# Designing a minibinder for the nucleoid-associated protein KDA52_24725

The target is KDA52_24725, a nucleoid-associated protein from Planctomycetota; the sequence used here may be just one domain of it.

Target sequence: MFKGLGNIAGIMKSAQQLQDRMGAMNDALAELRVEGTAGGGMVKIEATAQQKVTGCQIEEAIFAAGDREMIEELIVSAVNQALEKAKQAQAEQMSRMAGDLNLPGLGDMMQKFGMGGVPDDDDSSQTDEP

The site draws on helices near both ends of this chain and on neighboring loops, with many methionine and glutamine side chains. The binder is a 66-residue minibinder with two helices joined by a loop.

Starting binder sequence: SPEVEAAVREIEAERAIKRRVLEIQYDFNMNNSGFGDRAEVRREYEASLRRVDRAAVRLKREVRAQ

A model of the two together, with the target as the first chain:
């Protein structure tokens, strides 16, 4: 009798709670908006906390000047700022949900089932062994 | 043997749960990864599924060889 295998009902209940929590997290992140700017606000980029860019606004003056390279640089800068803010908002939202539930128990389950990451040094164990 | 068959069923049940947990993690990572990371997320997911499946095959062989 495997002790870890004998707790299948508890593990299934925890997986269902994980699925519900991840669904709620996805919904919350999709609704959370951030803004990146460049050129003193002349370029503005909107993104979600899922790191999806949803909007771009460029002030008329910089567009009318016709300096393509400057516009391209400002867009890249504003996008990078928006995505950095999205990562920060994502981390804050995940921390808030962890505080709402018993994170140590859920965190342990996530690590036991690979939710804490995929180790790169396990590549040797996935060779062509049957 | 009834004990061997029960152990095999538990191994398969745990495999199924581990695959579901990996699927949940994959869906979350795909929705929340940045530009350019999606191929790696998929590759790691597929590798993890293979590891889970191969571990179950090995465990079932060991239980049946007892």
């Amino acid at each position: 009798m495997f002790k870890g295998l004998g707790n299948i009902a508890g593990i299934m209940k925890s997986a269902q709670q994980l699925q519900d929590r991840m669904g709620a997290m996805n919904d919350a992140l999709a609704e959370l908006r951030v803004e990146g700017t460049a050129g003193g606000g002349m370029v503005k980029i909107e993104a979600t906390a899922q790191q999806k860019v949803t909007g771009c606004q460029i002030e008329e003056a910089i567009f009318a000047a016709g300096d393509r390279e400057m516009i391209e640089e400002l867009i890249v800068s504003a996008v990078n700022q928006a995505l950095e803010k999205a990562k920060q908002a994502q981390a804050e939202q995940m921390s808030r949900m962890a505080g709402d539930l018993n994170l140590p128990g859920l965190g342990d389950m996530m690590q036991k089932f690979g939710m804490g990451g995929v180790p790169d040094d396990d590549d040797s164990s996935q060779t062509d062994e049957p | 043997s009834p004990e061997v068959e029960a152990a095999v069923r538990e191994i398969e049940a745990e495999r199924a749960i581990k695959r579901r947990v990996l699927e949940i993690q994959y869906d979350f990572n795909m929705n929340n990864s940045g530009f350019g990371d999606r191929a790696e997320v998929r590759r790691e997911y597929e590798a993890s599924l293979r590891r889970v499946d191969r571990a179950a095959v090995r465990l079932k062989r060991e239980v049946r060889a007892q």

Every structure and binding outcome here comes from prediction, and none has been measured. Each design makes substitutions in the baseline, the best binder so far, and is compared with it. The first baseline is the starting binder, which has no reliable pose on the target.

## Design 1: A47H and R54H

Predicted binding strength for the A47H, R54H variant seems level with the baseline. Both histidines go into the binder's second helix, one adding bulk and the other removing most of a positive charge. Neither binder docks reliably, so there are no contacts to interpret. The baseline stays.

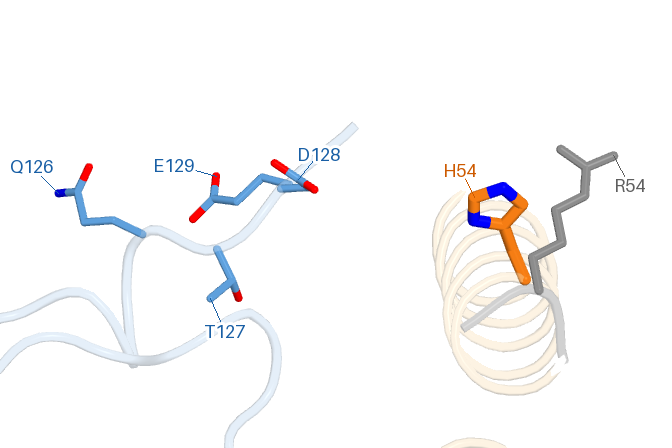
R54H near target Q126, T127, D128 and E129, with the old side chain gray, the new one orange and the target's residues blue. Throughout, dashed lines are the polar contacts of just the one model drawn; the text counts only contacts that most of the models share.

## Design 2: R51N

My guess from the modelling is that R51N leaves binding unchanged. A long, charged side chain on the second helix becomes short and neutral, but the pose remains uncertain and the substitution is dropped.

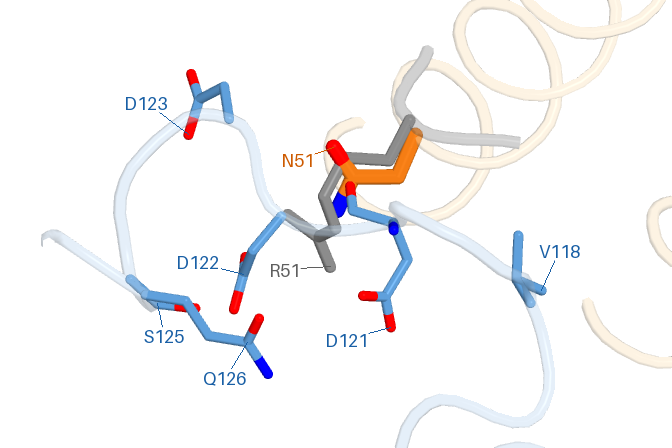
R51N with target D121, D122, D123 and Q126.

## Design 3: R50Y and V57I

The predicted effect of R50Y with V57I on binding is neutral. An aromatic ring and a slightly larger branched side chain add nonpolar surface to the second helix without settling the binder onto the target. Neither is kept.

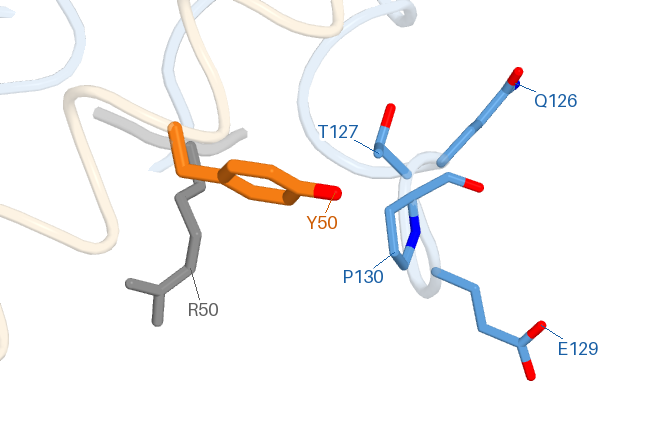
R50Y with target Q126, T127, E129 and P130.

## Design 4: V21L and F28Q

Computed binding strength for the V21L, F28Q variant seems lower than for the baseline. On the first helix, V21L adds a little bulk and F28Q trades a hydrophobic ring for a polar amide. Losing the ring could be the cost, but there is no trustworthy pose to check, and the substitutions come as a pair. Both are discarded.

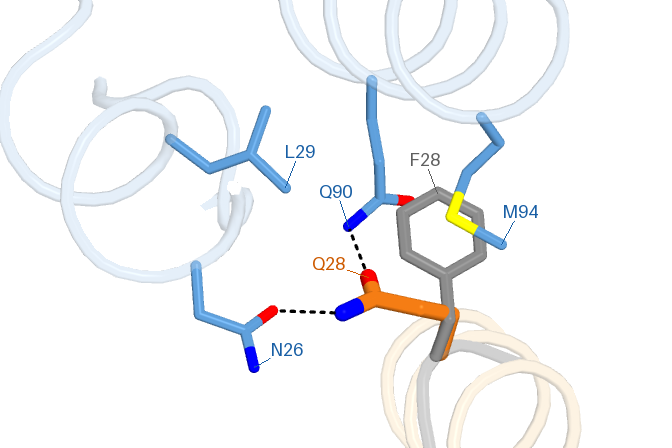
F28Q with target N26, L29, Q90 and M94, the old binder laid onto the new pose.

## Design 5: I24K

I expect that I24K weakens binding. As a lone substitution, it shows that the predictions prefer isoleucine to lysine at this first-helix position. The pose is still unresolved, but a reasonable inference is that the position needs a substantial nonpolar side chain. I24 stays.

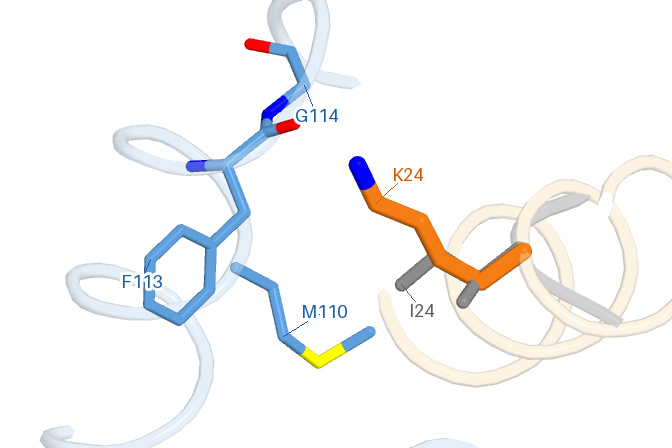
I24K with target M110, F113 and G114, the old binder laid onto the new pose.

## Design 6: F28A and N32Y

The modelled effect of F28A with N32Y on binding is negative. The pair removes a ring from the first helix and adds one a turn later, with no dependable pose to explain the result. Both designs lacking F28 fare worse, which hints that it matters, though each has another substitution. The baseline holds.

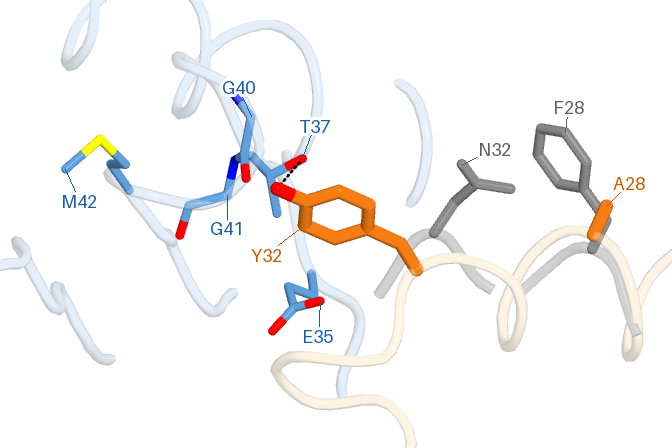
N32Y and F28A with target E35, T37 and M42, the old binder laid onto the new pose.

## Design 7: R20E and R54H

Predicted binding strength for the R20E, R54H variant seems about the same as for the baseline. R20E reverses a charge on the first helix, and R54H returns on the second. The binder still finds no clear placement, and neither is carried forward.

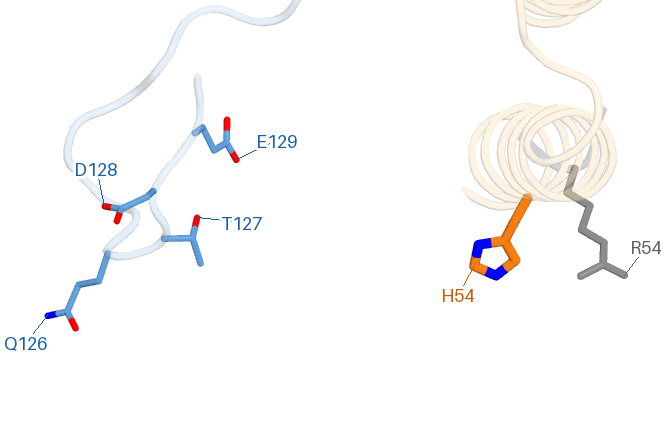
R54H with target Q126, T127, D128 and E129.

## Design 8: R50Y

My reading of the prediction is that R50Y leaves binding unchanged. The pose stays uncertain and the tyrosine is dropped. Testing it alone does clarify design 3: V57I is unlikely to be masking a benefit from R50Y.

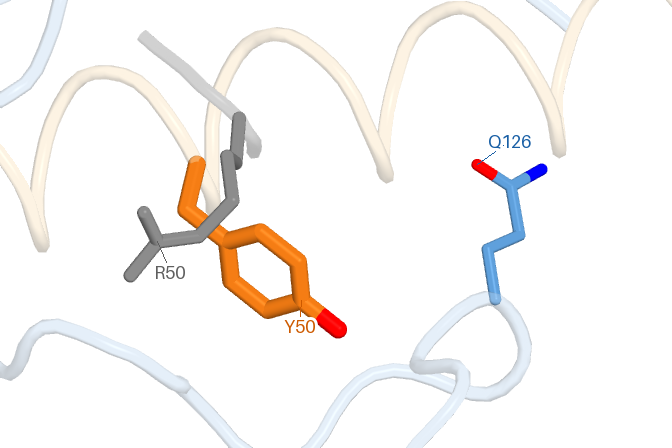
R50Y beside target Q126.

## Design 9: Q25F

The predicted effect of Q25F on binding is positive, and the binder now takes a well-defined pose. F25, on the first helix, rests against target L18, M22, M109 and F113. These nonpolar residues come from distant stretches of the target sequence, so one ring links both.

Glutamine's amide needs hydrogen-bond partners when buried, and such a patch offers few. Phenylalanine can cover it without that penalty, which probably explains the gain. Q25F enters the baseline.

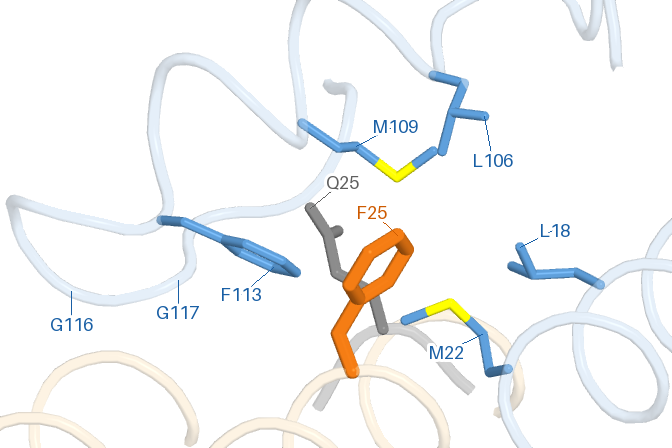
Q25F among target L18, M22, L106, M109 and F113.

## Design 10: E40Q

Modelled binding strength for the E40Q variant seems level with the baseline. Neither side chain at this second-helix position keeps steady contact with the target, so removing the charge plausibly matters little. The pose shifts and binder I17 gains contact with target I8, but an added contact does not guarantee a better design. E40 stays.

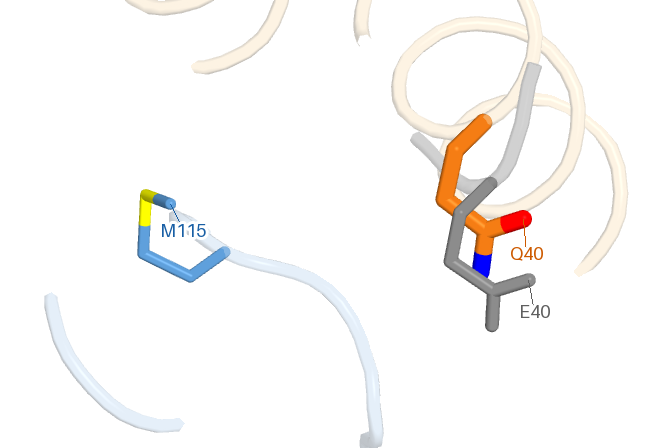
E40Q with target M115.

## Design 11: I24V and G34K

I expect that I24V with G34K weakens binding. In the baseline, binder I24 lies against target L18, Q19 and M22, while G34, in the loop, only grazes target Q51. The variant loses its reliable pose.

Valine may be too short to fill isoleucine's place, which fits the need for nonpolar bulk suggested by I24K. Equally, the loop may need glycine's flexibility. Both substitutions are dropped.

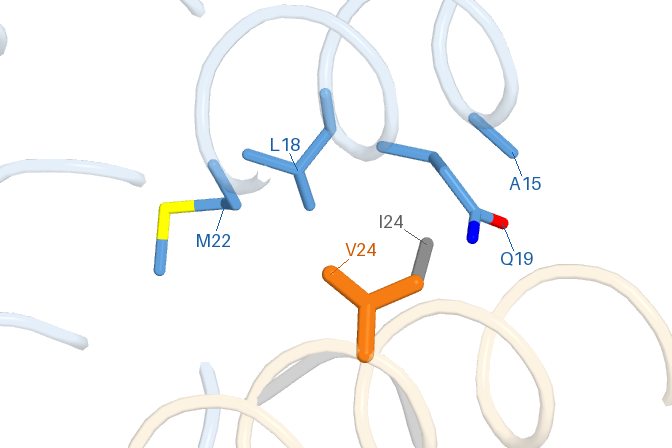
I24V with target A15, L18, Q19 and M22, the variant laid onto the earlier design's pose.

## Design 12: N32H and L59P

The computed effect of N32H with L59P on binding is negative. Binder N32 hydrogen-bonds to target N26 and Q50, and makes backbone hydrogen bonds with target Q51 and Q90. Binder L59 has no steady target contact. The variant no longer docks convincingly.

Histidine may not reproduce the small amide's geometry. However, proline lacks the backbone NH that a helix needs, so L59P could damage the second helix without touching the target. The baseline stands.

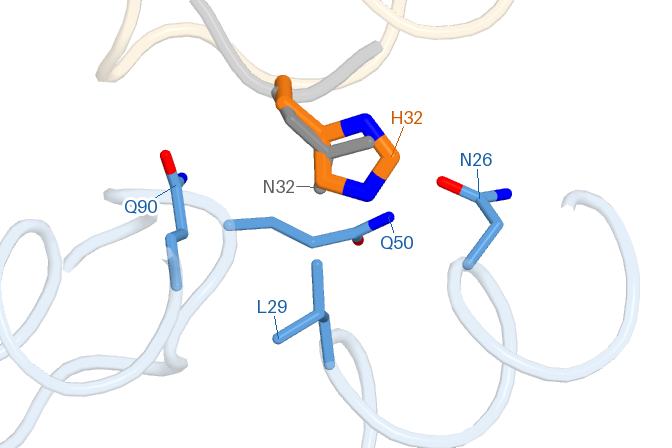
N32H with target N26, L29, Q50 and Q90, the variant laid onto the earlier design's pose.

## Design 13: R20F and N31R

Predicted binding strength for the R20F, N31R variant seems far higher than for the baseline. Binder R20 hydrogen-bonds to target Q19, whereas F20 lies along target M12, A15, Q16 and Q19. At binder position 31, both side chains only brush target N26 and Q50.

The pose also shifts. Binder K18 reaches target M109 as F25 leaves it, and binder V21 moves from target L18 to L106. The contacts suggest that a ring covering helical surface is worth more than the exposed hydrogen bond, but no design isolates R20F. Both substitutions join the baseline.

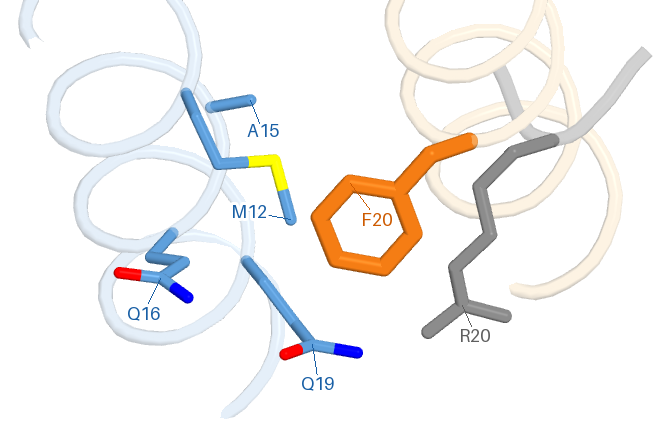
R20F against target M12, A15, Q16 and Q19.

## Design 14: I17E and E62H

My guess from the modelling is that I17E with E62H weakens binding greatly. Binder I17, on the first helix, nestles against target I8, I11 and M12, while E62, on the second, has no lasting contact. The variant has no dependable pose. A carboxylate is costly to strip of water against nonpolar residues, making I17E the likelier cause. Neither is kept.

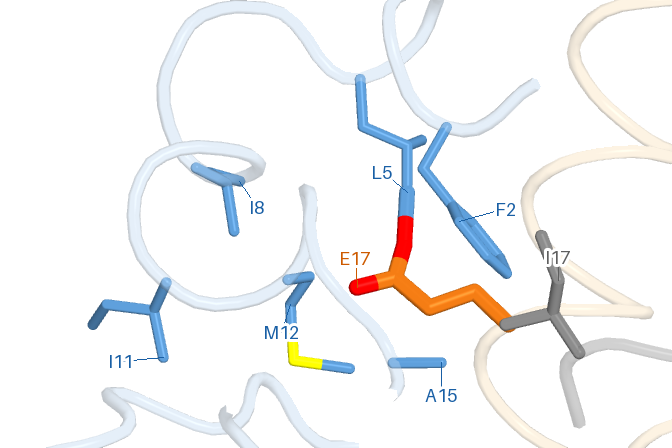
I17E with target I8, I11, M12 and A15.

## Design 15: I17E and F20W

The predicted effect of I17E with F20W on binding is strongly negative. This time a pose survives, though shifted. Binder E17 retains target I11 but loses I8 and M12, and W20 retains target M12 and A15 but loses Q16 and Q19. Binder A13 and K18 lose their contacts with target I8 and M109, and V21 slides from target L106 back to L18.

Two large drops share I17E, strengthening the inference that this position should be nonpolar. Tryptophan's own effect cannot be separated out. The baseline stays.

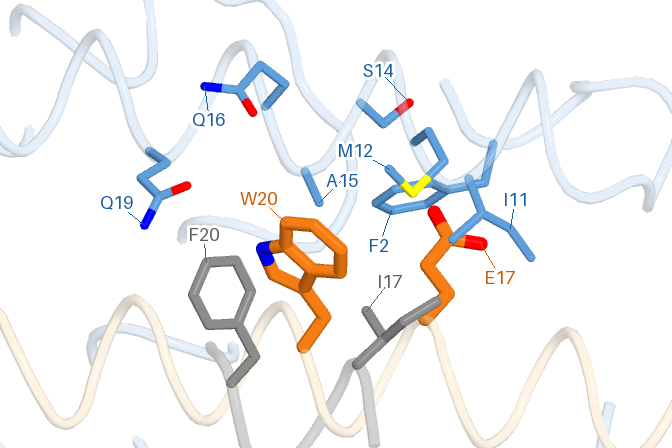
F20W and I17E with target I11, M12, A15, Q16 and Q19.

## Design 16: N32R and S48A

Computed binding strength for the N32R, S48A variant seems far lower than for the baseline. N32R replaces the residue hydrogen-bonded to target N26, Q50, Q51 and Q90, and S48A trims a second-helix residue that touches target F113. No clear pose remains.

Tyrosine, histidine and arginine at binder position 32 all appear in poorer designs, suggesting that this polar niche suits a compact amide. Each comes with another substitution, so the case is circumstantial. The pair is discarded.

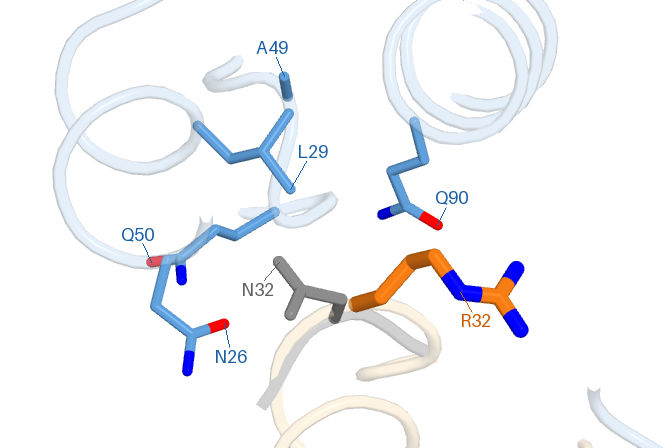
N32R with target N26, L29, Q50 and Q90, the variant laid onto the earlier design's pose.

## Design 17: K18M and L22F

I expect that K18M with L22F strengthens binding. On the first helix, K18 touches only target M109, whereas M18 settles among target M109, M110, F113 and M115. Methionine keeps lysine's flexibility without its charge, which should suit this greasy cluster. Binder position 22 exchanges leucine's contact with target F113 for phenylalanine's with M115.

As the pose shifts, binder E14 gains target I8, M109 and K112, while F25 gives up contacts with target M110 and G114. The credit belongs to the pair, and both are kept.

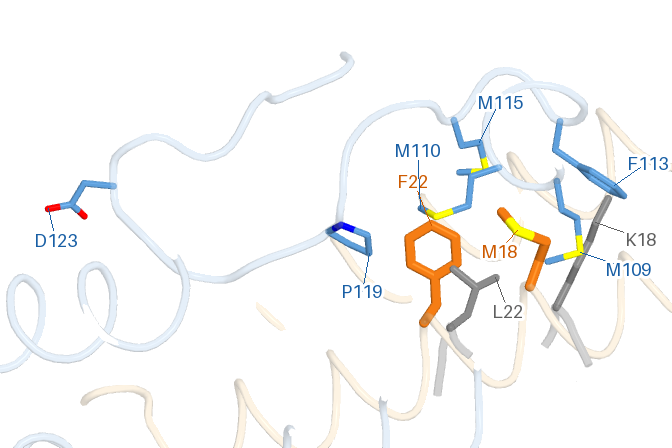
K18M and L22F with target M109, M110, F113 and M115.

## The resulting binder

Design 17 is the best overall, carrying K18M, R20F, L22F, Q25F and N31R. It is predicted to bind far better than the starting binder, with a confidently modelled interface.

Final binder sequence: SPEVEAAVREIEAERAIMRFVFEIFYDFNMRNSGFGDRAEVRREYEASLRRVDRAAVRLKREVRAQ

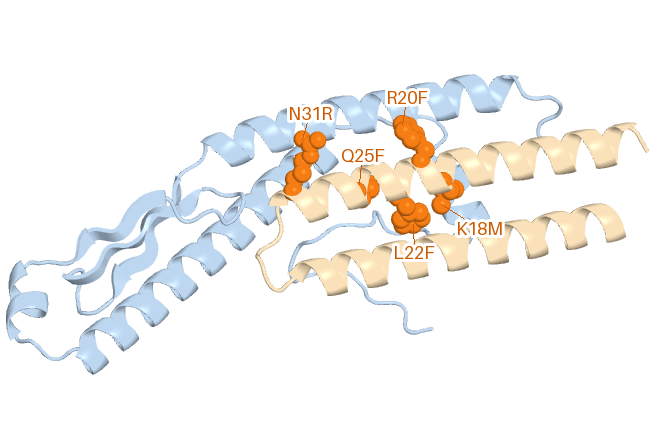
The whole final complex, with the target pale blue, the binder pale orange and side chains that differ from the start as orange spheres.

## What this target wants from a binder

The predictions favor a long hydrophobic face on the binder's first helix. Toward the target's N-terminus, I17 covers target I11 and M12, and F20 covers M12, A15 and Q19. Binder I24 and F25 share target L18 and M22, while F28 meets target M22, M25, N26, L29 and M94. The clearest single lesson is phenylalanine at binder position 25.

Nonpolar side chains are also favored toward the target's C-terminus. Binder M18, V21 and F22 between them engage target L106, M109, M110, F113 and M115. The second helix lends support, with R51, V52, A55 and L59 gathered around target K112, F113 and M115.

Polar contacts flank this face: binder E14 forms a salt bridge with target K112, and N32 hydrogen-bonds to target N26, Q50, Q51 and Q90.

The predictions argue against charge at binder positions 17 and 24, removing the ring at 28, and enlarging N32, although only I24K among these is tested alone. Proline within a helix is best avoided on general grounds. The substitutions tried at binder positions 40, 47, 50, 51, 54 and 57 bring no predicted gain, though most are tested before the binder has a reliable pose.